# Tuning a minibinder against an SH3b domain-containing protein

The target is an SH3b domain-containing protein from Pseudomonadota, possibly represented here by a single domain.

Target sequence: MKLTRKSALLTVVGFSAIFATQALADRCKVMDPTGTPLNVRSAPQGRVIGQLPNGAQVQMVETEDDARGKIWARITRMDGRPVGWVFREFVSCY

Starting minibinder, 63 residues: MSAEARRIIRELEEILENPSSLSEIRRVIRRAKDFRREYGDPDAESEIAKLLAQVIELLRALQ

Backbone model:
């Protein structure tokens, strides 16, 4: 299993100044069992700002729970360029 | 949850309980995929994705 490549994410940053951008997982892909393109949103529960095809390779840089207990992932392209927020459940990391 | 999302969930559930014609199943699949792509409903997304995957598998088994 190669999922621990970035397991040195030891940065526990205090309250308000989280500047250590550490990828939670640097090898991920969009995985929807129906093949539907994955909506990308501006924020958890936010407006749709784009879409990713199933199988698109991404990096997951943080997660956030919303008020309803859904887990959202902020993702980037493999080169680090920002993409946006998606449901964590449709991101498969390996 | 939006009214359209609830309607899609009900239609998917009905197909799983009592499969309709192949053309009707395909119509519902297309509608659900279009809804997810065009708008989506964050509150319903997990349930729609789960049911839709089951209906797609059912369709595959019937053809």
């Amino acid at each position: 299993m190669k999922l621990t490549r970035k397991s040195a994410l030891l940065t526990v940053v205090g309250f308000s100044a989280i500047f250590a951008t550490q990828a939670l997982a640097d090898r991920c892909k969009v995985m929807d069992p129906t093949g539907t393109p994955l909506n990308v949103r501006s924020a958890p529960q936010g407006r749709v700002i784009g879409q990713l095809p199933n199988g698109a390779q991404v990096q997951m840089v943080e997660t956030e729970d919303d008020a309803r207990g859904k887990i959202w992932a902020r993702i980037t392209r493999m080169d680090g360029r920002p993409v946006g927020w998606v449901f964590r459940e449709f991101v498969s990391c390996y | 949850m939006s009214a359209e999302a609830r309607r899609i969930i009900r239609e998917l559930e009905e197909i799983l309980e009592n499969p309709s014609s192949l053309s009707e199943i395909r119509r519902v699949i297309r509608r659900a995929k279009d809804f997810r792509r065009e708008y989506g409903d964050p509150d319903a997304e997990s349930e729609i994705a789960k049911l839709l995957a089951q209906v797609i598998e059912l369709l595959r088994a019937l053809q």

The target's site combines strand residues (Asn39, Arg41, Gln51, Lys70, Trp72, Phe87) with loop residues (Asp32, Thr34, Thr36, Pro37, Val48, Arg68, Glu89, Phe90). All structures and outcomes here come from computation rather than measurement. Each mutant is compared with the parent sequence, meaning the best design so far.

## 1. Positions 37 and 45

Change arginine 37 to alanine and glutamate 45 to histidine, and predicted binding ends up far weaker. In the parent, Arg37 rests against target Pro37 and makes a backbone hydrogen bond with target Gln51, while Glu45 lies against target Phe87 and Phe90. The mutant cannot be placed reliably, so lost packing is only a possible cause.

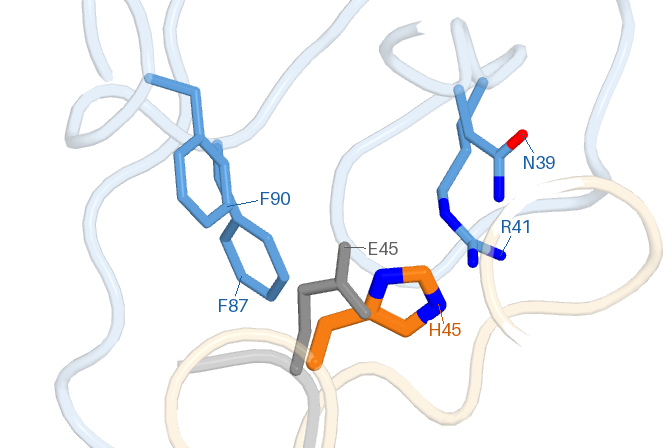
Glutamate 45 to histidine, overlaid on the parent pose near target Asn39, Arg41, Phe87 and Phe90, with the old side chain gray, the new orange and target residues blue. In every panel, a dashed line is a polar contact in that particular model; some don't hold up in repeat predictions, and the text doesn't count them.

## 2. Positions 1, 42 and 53

Methionine 1 to glutamine, proline 42 to aspartate and alanine 53 to glutamine are together predicted to weaken binding greatly. Met1 has no stable contact, but Pro42 sits against target Arg41, Gln45 and Trp72, and Ala53 against target Pro33. A charge may suit Pro42's partly aromatic surroundings poorly, though the new contacts are uncertain.

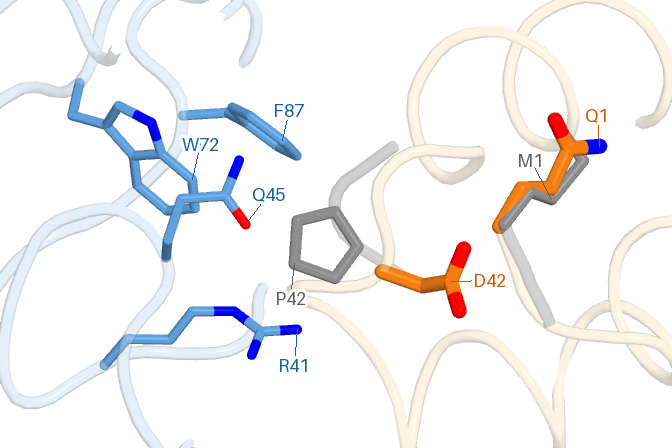
Proline 42 to aspartate and methionine 1 to glutamine, overlaid on the parent pose with target Arg41, Gln45, Trp72 and Phe87.

## 3. Positions 36, 45 and 49

The computed effect of arginine 36 to methionine, glutamate 45 to isoleucine and alanine 49 to leucine is strongly negative, leaving no dependable complex. Arg36 forms a salt bridge with target Asp32 and hydrogen bonds with target Thr34 and Thr36, which methionine cannot reproduce. Leucine might also crowd target Phe90, which Ala49 touches.

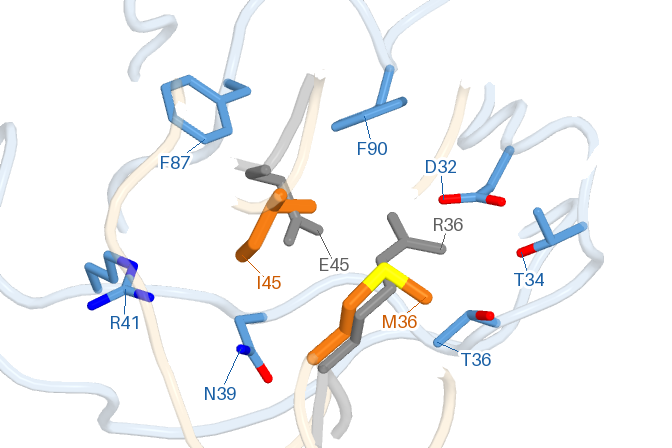
Arginine 36 to methionine and glutamate 45 to isoleucine, overlaid near target Asp32, Thr34, Thr36, Phe87 and Phe90.

## 4. Positions 37 and 39

With arginine 37 to proline and tyrosine 39 to arginine, predicted affinity is much lower than the parent's. The original residues make backbone hydrogen bonds with target Gln51 and Arg41, respectively. Proline may distort helix 2, but the model is too uncertain to show this.

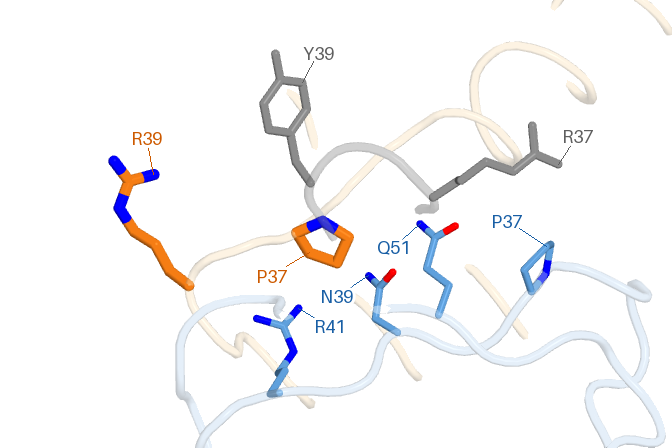
Arginine 37 to proline and tyrosine 39 to arginine, overlaid near target Pro37, Asn39, Arg41 and Gln51.

## 5. Positions 33 and 43

Modeling suggests that, upon changing lysine 33 to glutamate and aspartate 43 to tryptophan, the binder loses affinity. Lys33 only grazes target Thr34 and Thr36, whereas Asp43 forms a salt bridge with target Arg68. Tryptophan cannot pair charges this way, and where it settles is unclear.

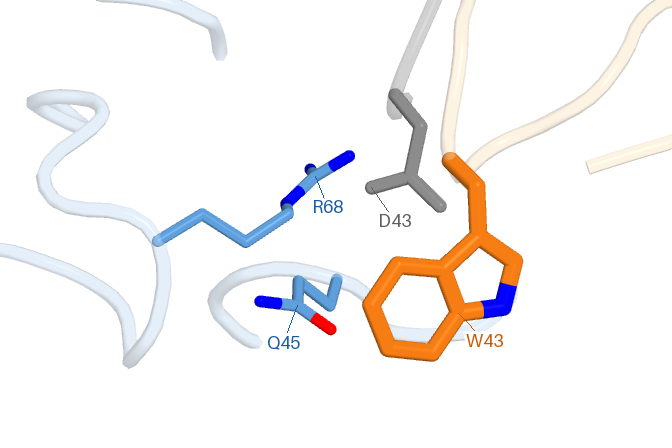
Aspartate 43 to tryptophan, with target Gln45 and Arg68.

## 6. Positions 42, 45 and 46

Change proline 42 to aspartate, glutamate 45 to aspartate and serine 46 to alanine, and expected binding ends up weaker. No trustworthy arrangement emerges. Alanine lacks the hydroxyl for Ser46's hydrogen bond to target Glu89, and the aspartates may cover the target's aromatic rings less well.

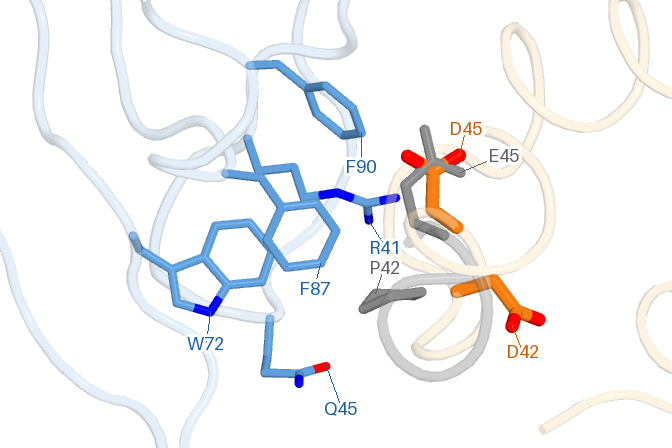
Proline 42 and glutamate 45 each to aspartate, overlaid near target Arg41, Trp72, Phe87 and Phe90.

## 7. Positions 39 and 53

Tyrosine 39 to asparagine and alanine 53 to tryptophan are together predicted to strengthen binding. In the binder's loop, Asn39 keeps the backbone hydrogen bond to target Arg41 and adds a side-chain bond, a natural role for an amide. Trp53 touches target Pro33 as alanine does, and binder Pro42 trades contact with target Arg41 for Phe87. Both substitutions enter the parent sequence.

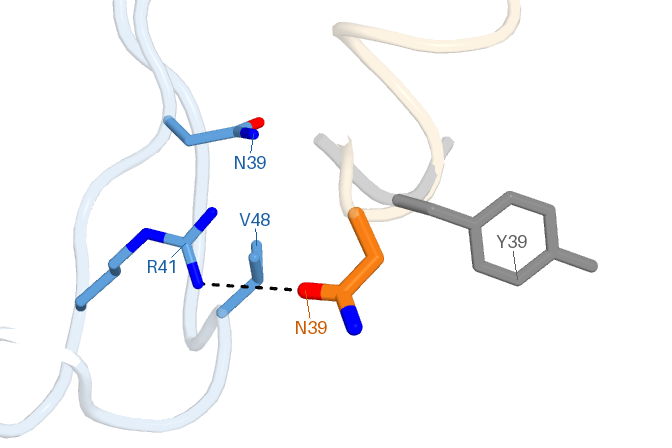
Tyrosine 39 to asparagine, with target Asn39, Arg41 and Val48.

## 8. Positions 36, 37 and 52

The predicted effect of arginine 36 to proline, arginine 37 to lysine and leucine 52 to serine is strongly negative. Proline removes the charge that pairs with target Asp32 and may bend helix 2, while serine offers target Thr34 less surface than Leu52. Without a reliable structure, lysine's fit against target Pro37 is unknown.

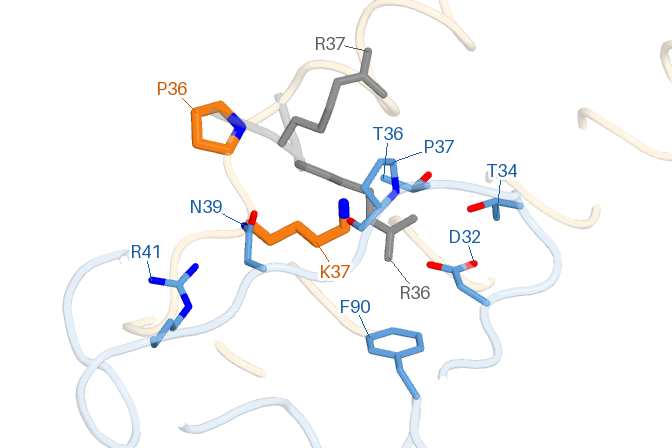
Arginine 36 to proline and arginine 37 to lysine, overlaid near target Asp32, Thr34, Thr36 and Pro37.

## 9. Position 39

Returning asparagine 39 to tyrosine gives lower predicted affinity. Tyrosine merely brushes target Asn39, Arg41 and Val48, the hydrogen bonds to Arg41 disappear, and binder Pro42 shifts from target Phe87 back to Arg41. Because Trp53 stays, this mutant isolates the value of asparagine, which the parent keeps.

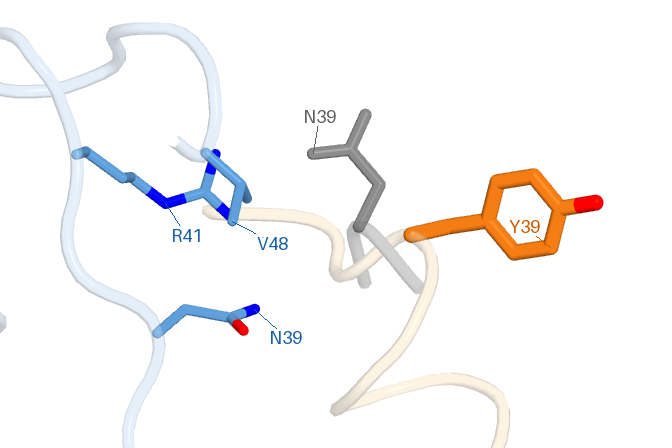
Asparagine 39 to tyrosine, with target Asn39, Arg41 and Val48.

## 10. Positions 36 and 39

Modeling suggests that, with arginine 36 to threonine and asparagine 39 to tyrosine, the binder loses much affinity and has no clear placement. Threonine is uncharged and probably too short to reach target Asp32, while tyrosine is already disfavored beside target Arg41.

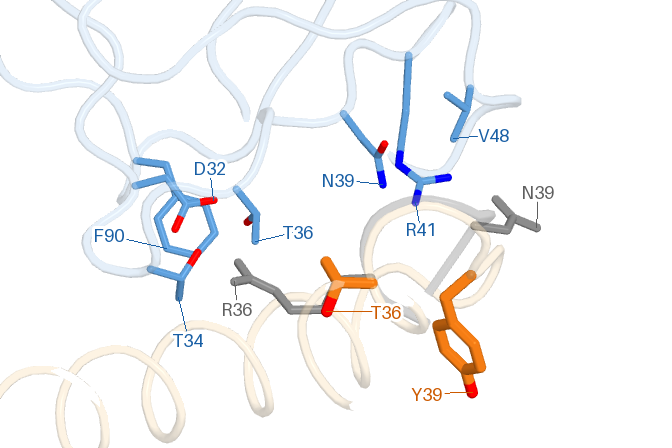
Arginine 36 to threonine and asparagine 39 to tyrosine, with target Asp32, Thr34, Thr36 and Arg41.

## 11. Positions 37 and 45

Change arginine 37 to glutamate and glutamate 45 to aspartate, and computed binding ends up far weaker. One substitution reverses the charge beside target Pro37, and the other shortens the chain lying on target Phe87 and Phe90. Either could matter, and the new geometry is unresolved.

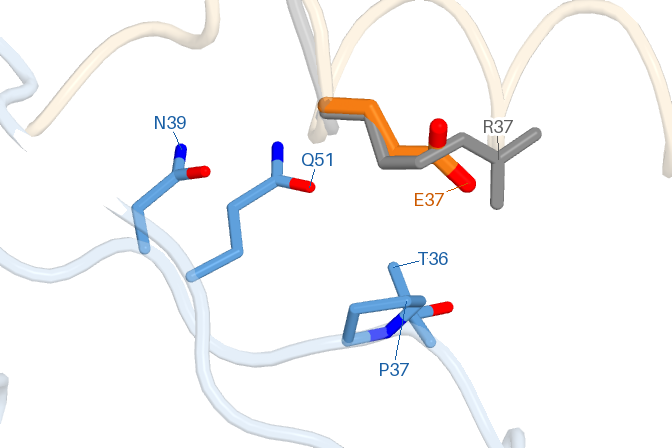
Arginine 37 to glutamate, overlaid near target Thr36, Pro37, Asn39 and Gln51.

## 12. Positions 37 and 52

Arginine 37 to threonine and leucine 52 to phenylalanine are predicted to weaken binding sharply. Short, branched threonine may cover target Pro37 poorly, and phenylalanine may be too bulky beside target Thr34. No convincing complex is available to test either idea.

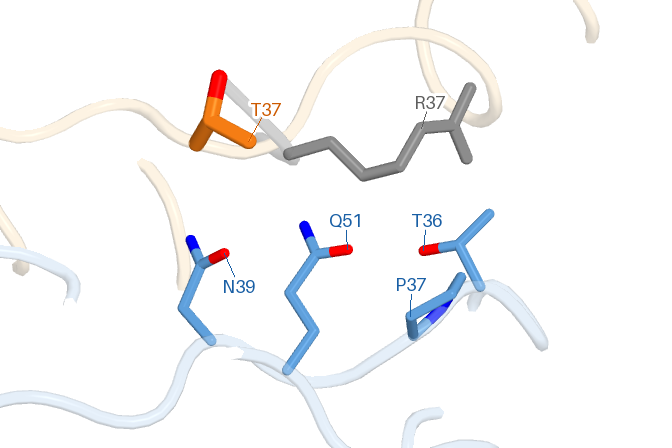
Arginine 37 to threonine, with target Thr36, Pro37, Asn39 and Gln51.

## 13. Positions 22, 37 and 43

The computed effect of leucine 22 to proline, arginine 37 to methionine and aspartate 43 to glutamate is positive. Met37 preserves the contacts with target Pro37 and Gln51, suggesting that a long, flexible chain suffices without a positive charge. Position 22 makes no lasting contact either way, and Glu43 loses the salt bridge to target Arg68 in this model. The contacts do not explain the gain, and all three substitutions carry forward together.

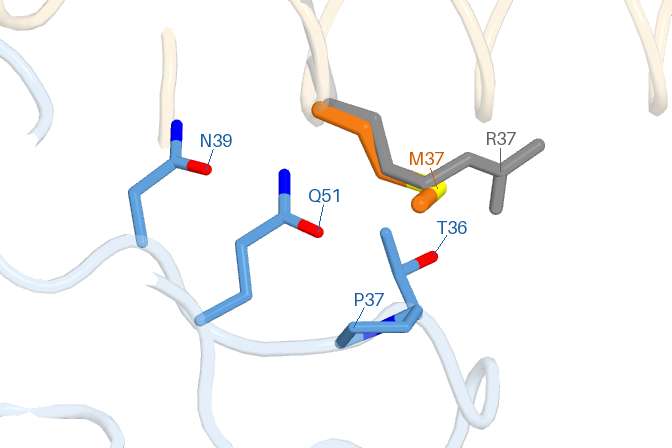
Arginine 37 to methionine, with target Thr36, Pro37, Asn39 and Gln51.

## 14. Position 37

Methionine 37 to glutamate gives much lower predicted affinity. The binder adopts a different pose: Glu37 leaves target Pro37 and Gln51, instead hydrogen bonding to the target's Asn39, pairing with its Arg41 and touching its Trp72 and Phe87. A carboxylate probably suits the original spot poorly, and a new salt bridge need not mean a better design.

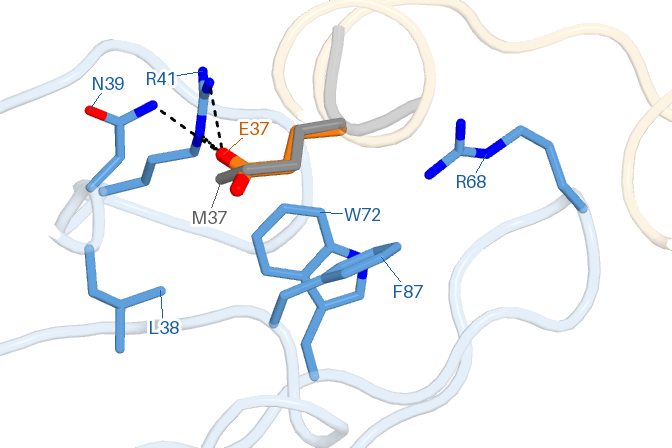
Methionine 37 to glutamate, with the parent overlaid on the new pose near target Asn39, Arg41, Trp72 and Phe87.

## 15. Position 50

Change lysine 50 to glutamate, and predicted binding ends up stronger. Neither residue at this helix 3 position contacts the target consistently, so direct contacts offer no explanation. Altered charge balance is one possibility. Glu50 joins the parent sequence.

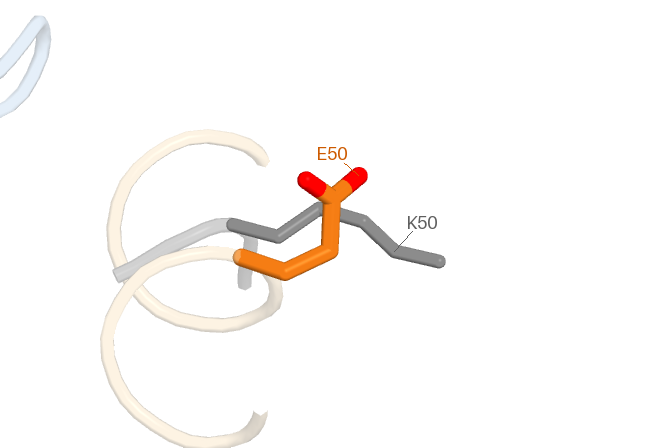
Lysine 50 to glutamate, with no target residue close enough to draw.

## 16. Positions 33, 36 and 46

Modeling suggests that, with lysine 33 to histidine, arginine 36 to asparagine and serine 46 to asparagine, affinity falls steeply. In the current parent, Lys33 hydrogen bonds to the backbone of target Thr34, Arg36 pairs with target Asp32, and Ser46 bonds to target Lys70 and Glu89. Disrupting this polar network is a plausible cause, though the mutant's position is uncertain.

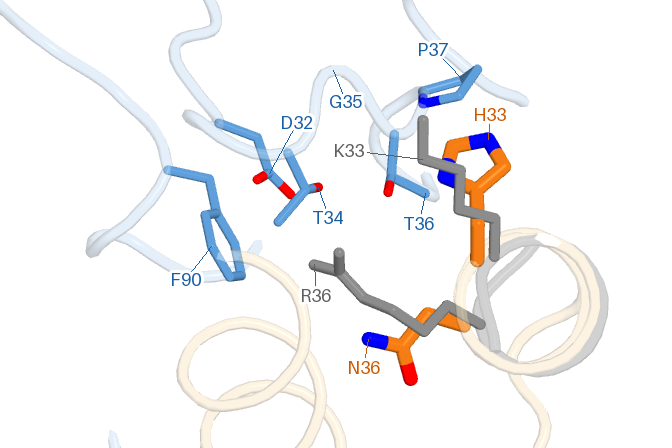
Arginine 36 to asparagine and lysine 33 to histidine, overlaid near target Asp32, Thr34 and Thr36.

## What the predictions favor

Mutant 15 is the best design, predicted to bind far better than the start. It carries Pro22, Met37, Asn39, Glu43, Glu50 and Trp53.

Final sequence: MSAEARRIIRELEEILENPSSPSEIRRVIRRAKDFRMENGDPEAESEIAELLWQVIELLRALQ

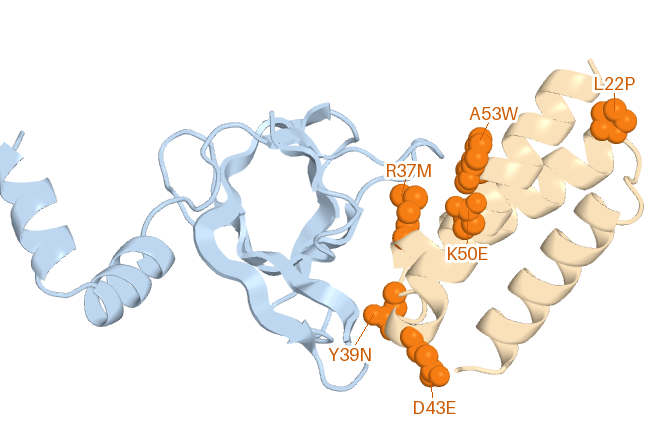
The final complex, with the target pale blue, the binder pale orange and side chains that differ from the start as orange spheres.

On helix 2, the predictions favor Arg36 facing target Asp32, Thr34 and Thr36, supported by Lys33. Every mutant lacking Arg36 fares far worse, although none changes it alone. Position 37 suits a long chain, such as methionine or arginine, against target Pro37. In the following loop, asparagine is preferred over tyrosine at 39, apparently for its bonding to target Arg41.

On helix 3, the favored design places Pro42 against target Trp72, Glu45 against target Phe87 and Phe90, small Ala49 against Phe90, and hydrophobic Leu52 and Ile56 against target Thr34. Ser46 bonds to target Lys70 and Glu89, and Glu43 does form the salt bridge to target Arg68 in the final model. Glutamate is favored over lysine at 50 despite lacking a steady contact.

The predictions argue most directly against glutamate at 37 and tyrosine at 39. Combined substitutions also suggest avoiding the loss of Arg36, short residues or proline at 37, and aspartate at 42 or 45.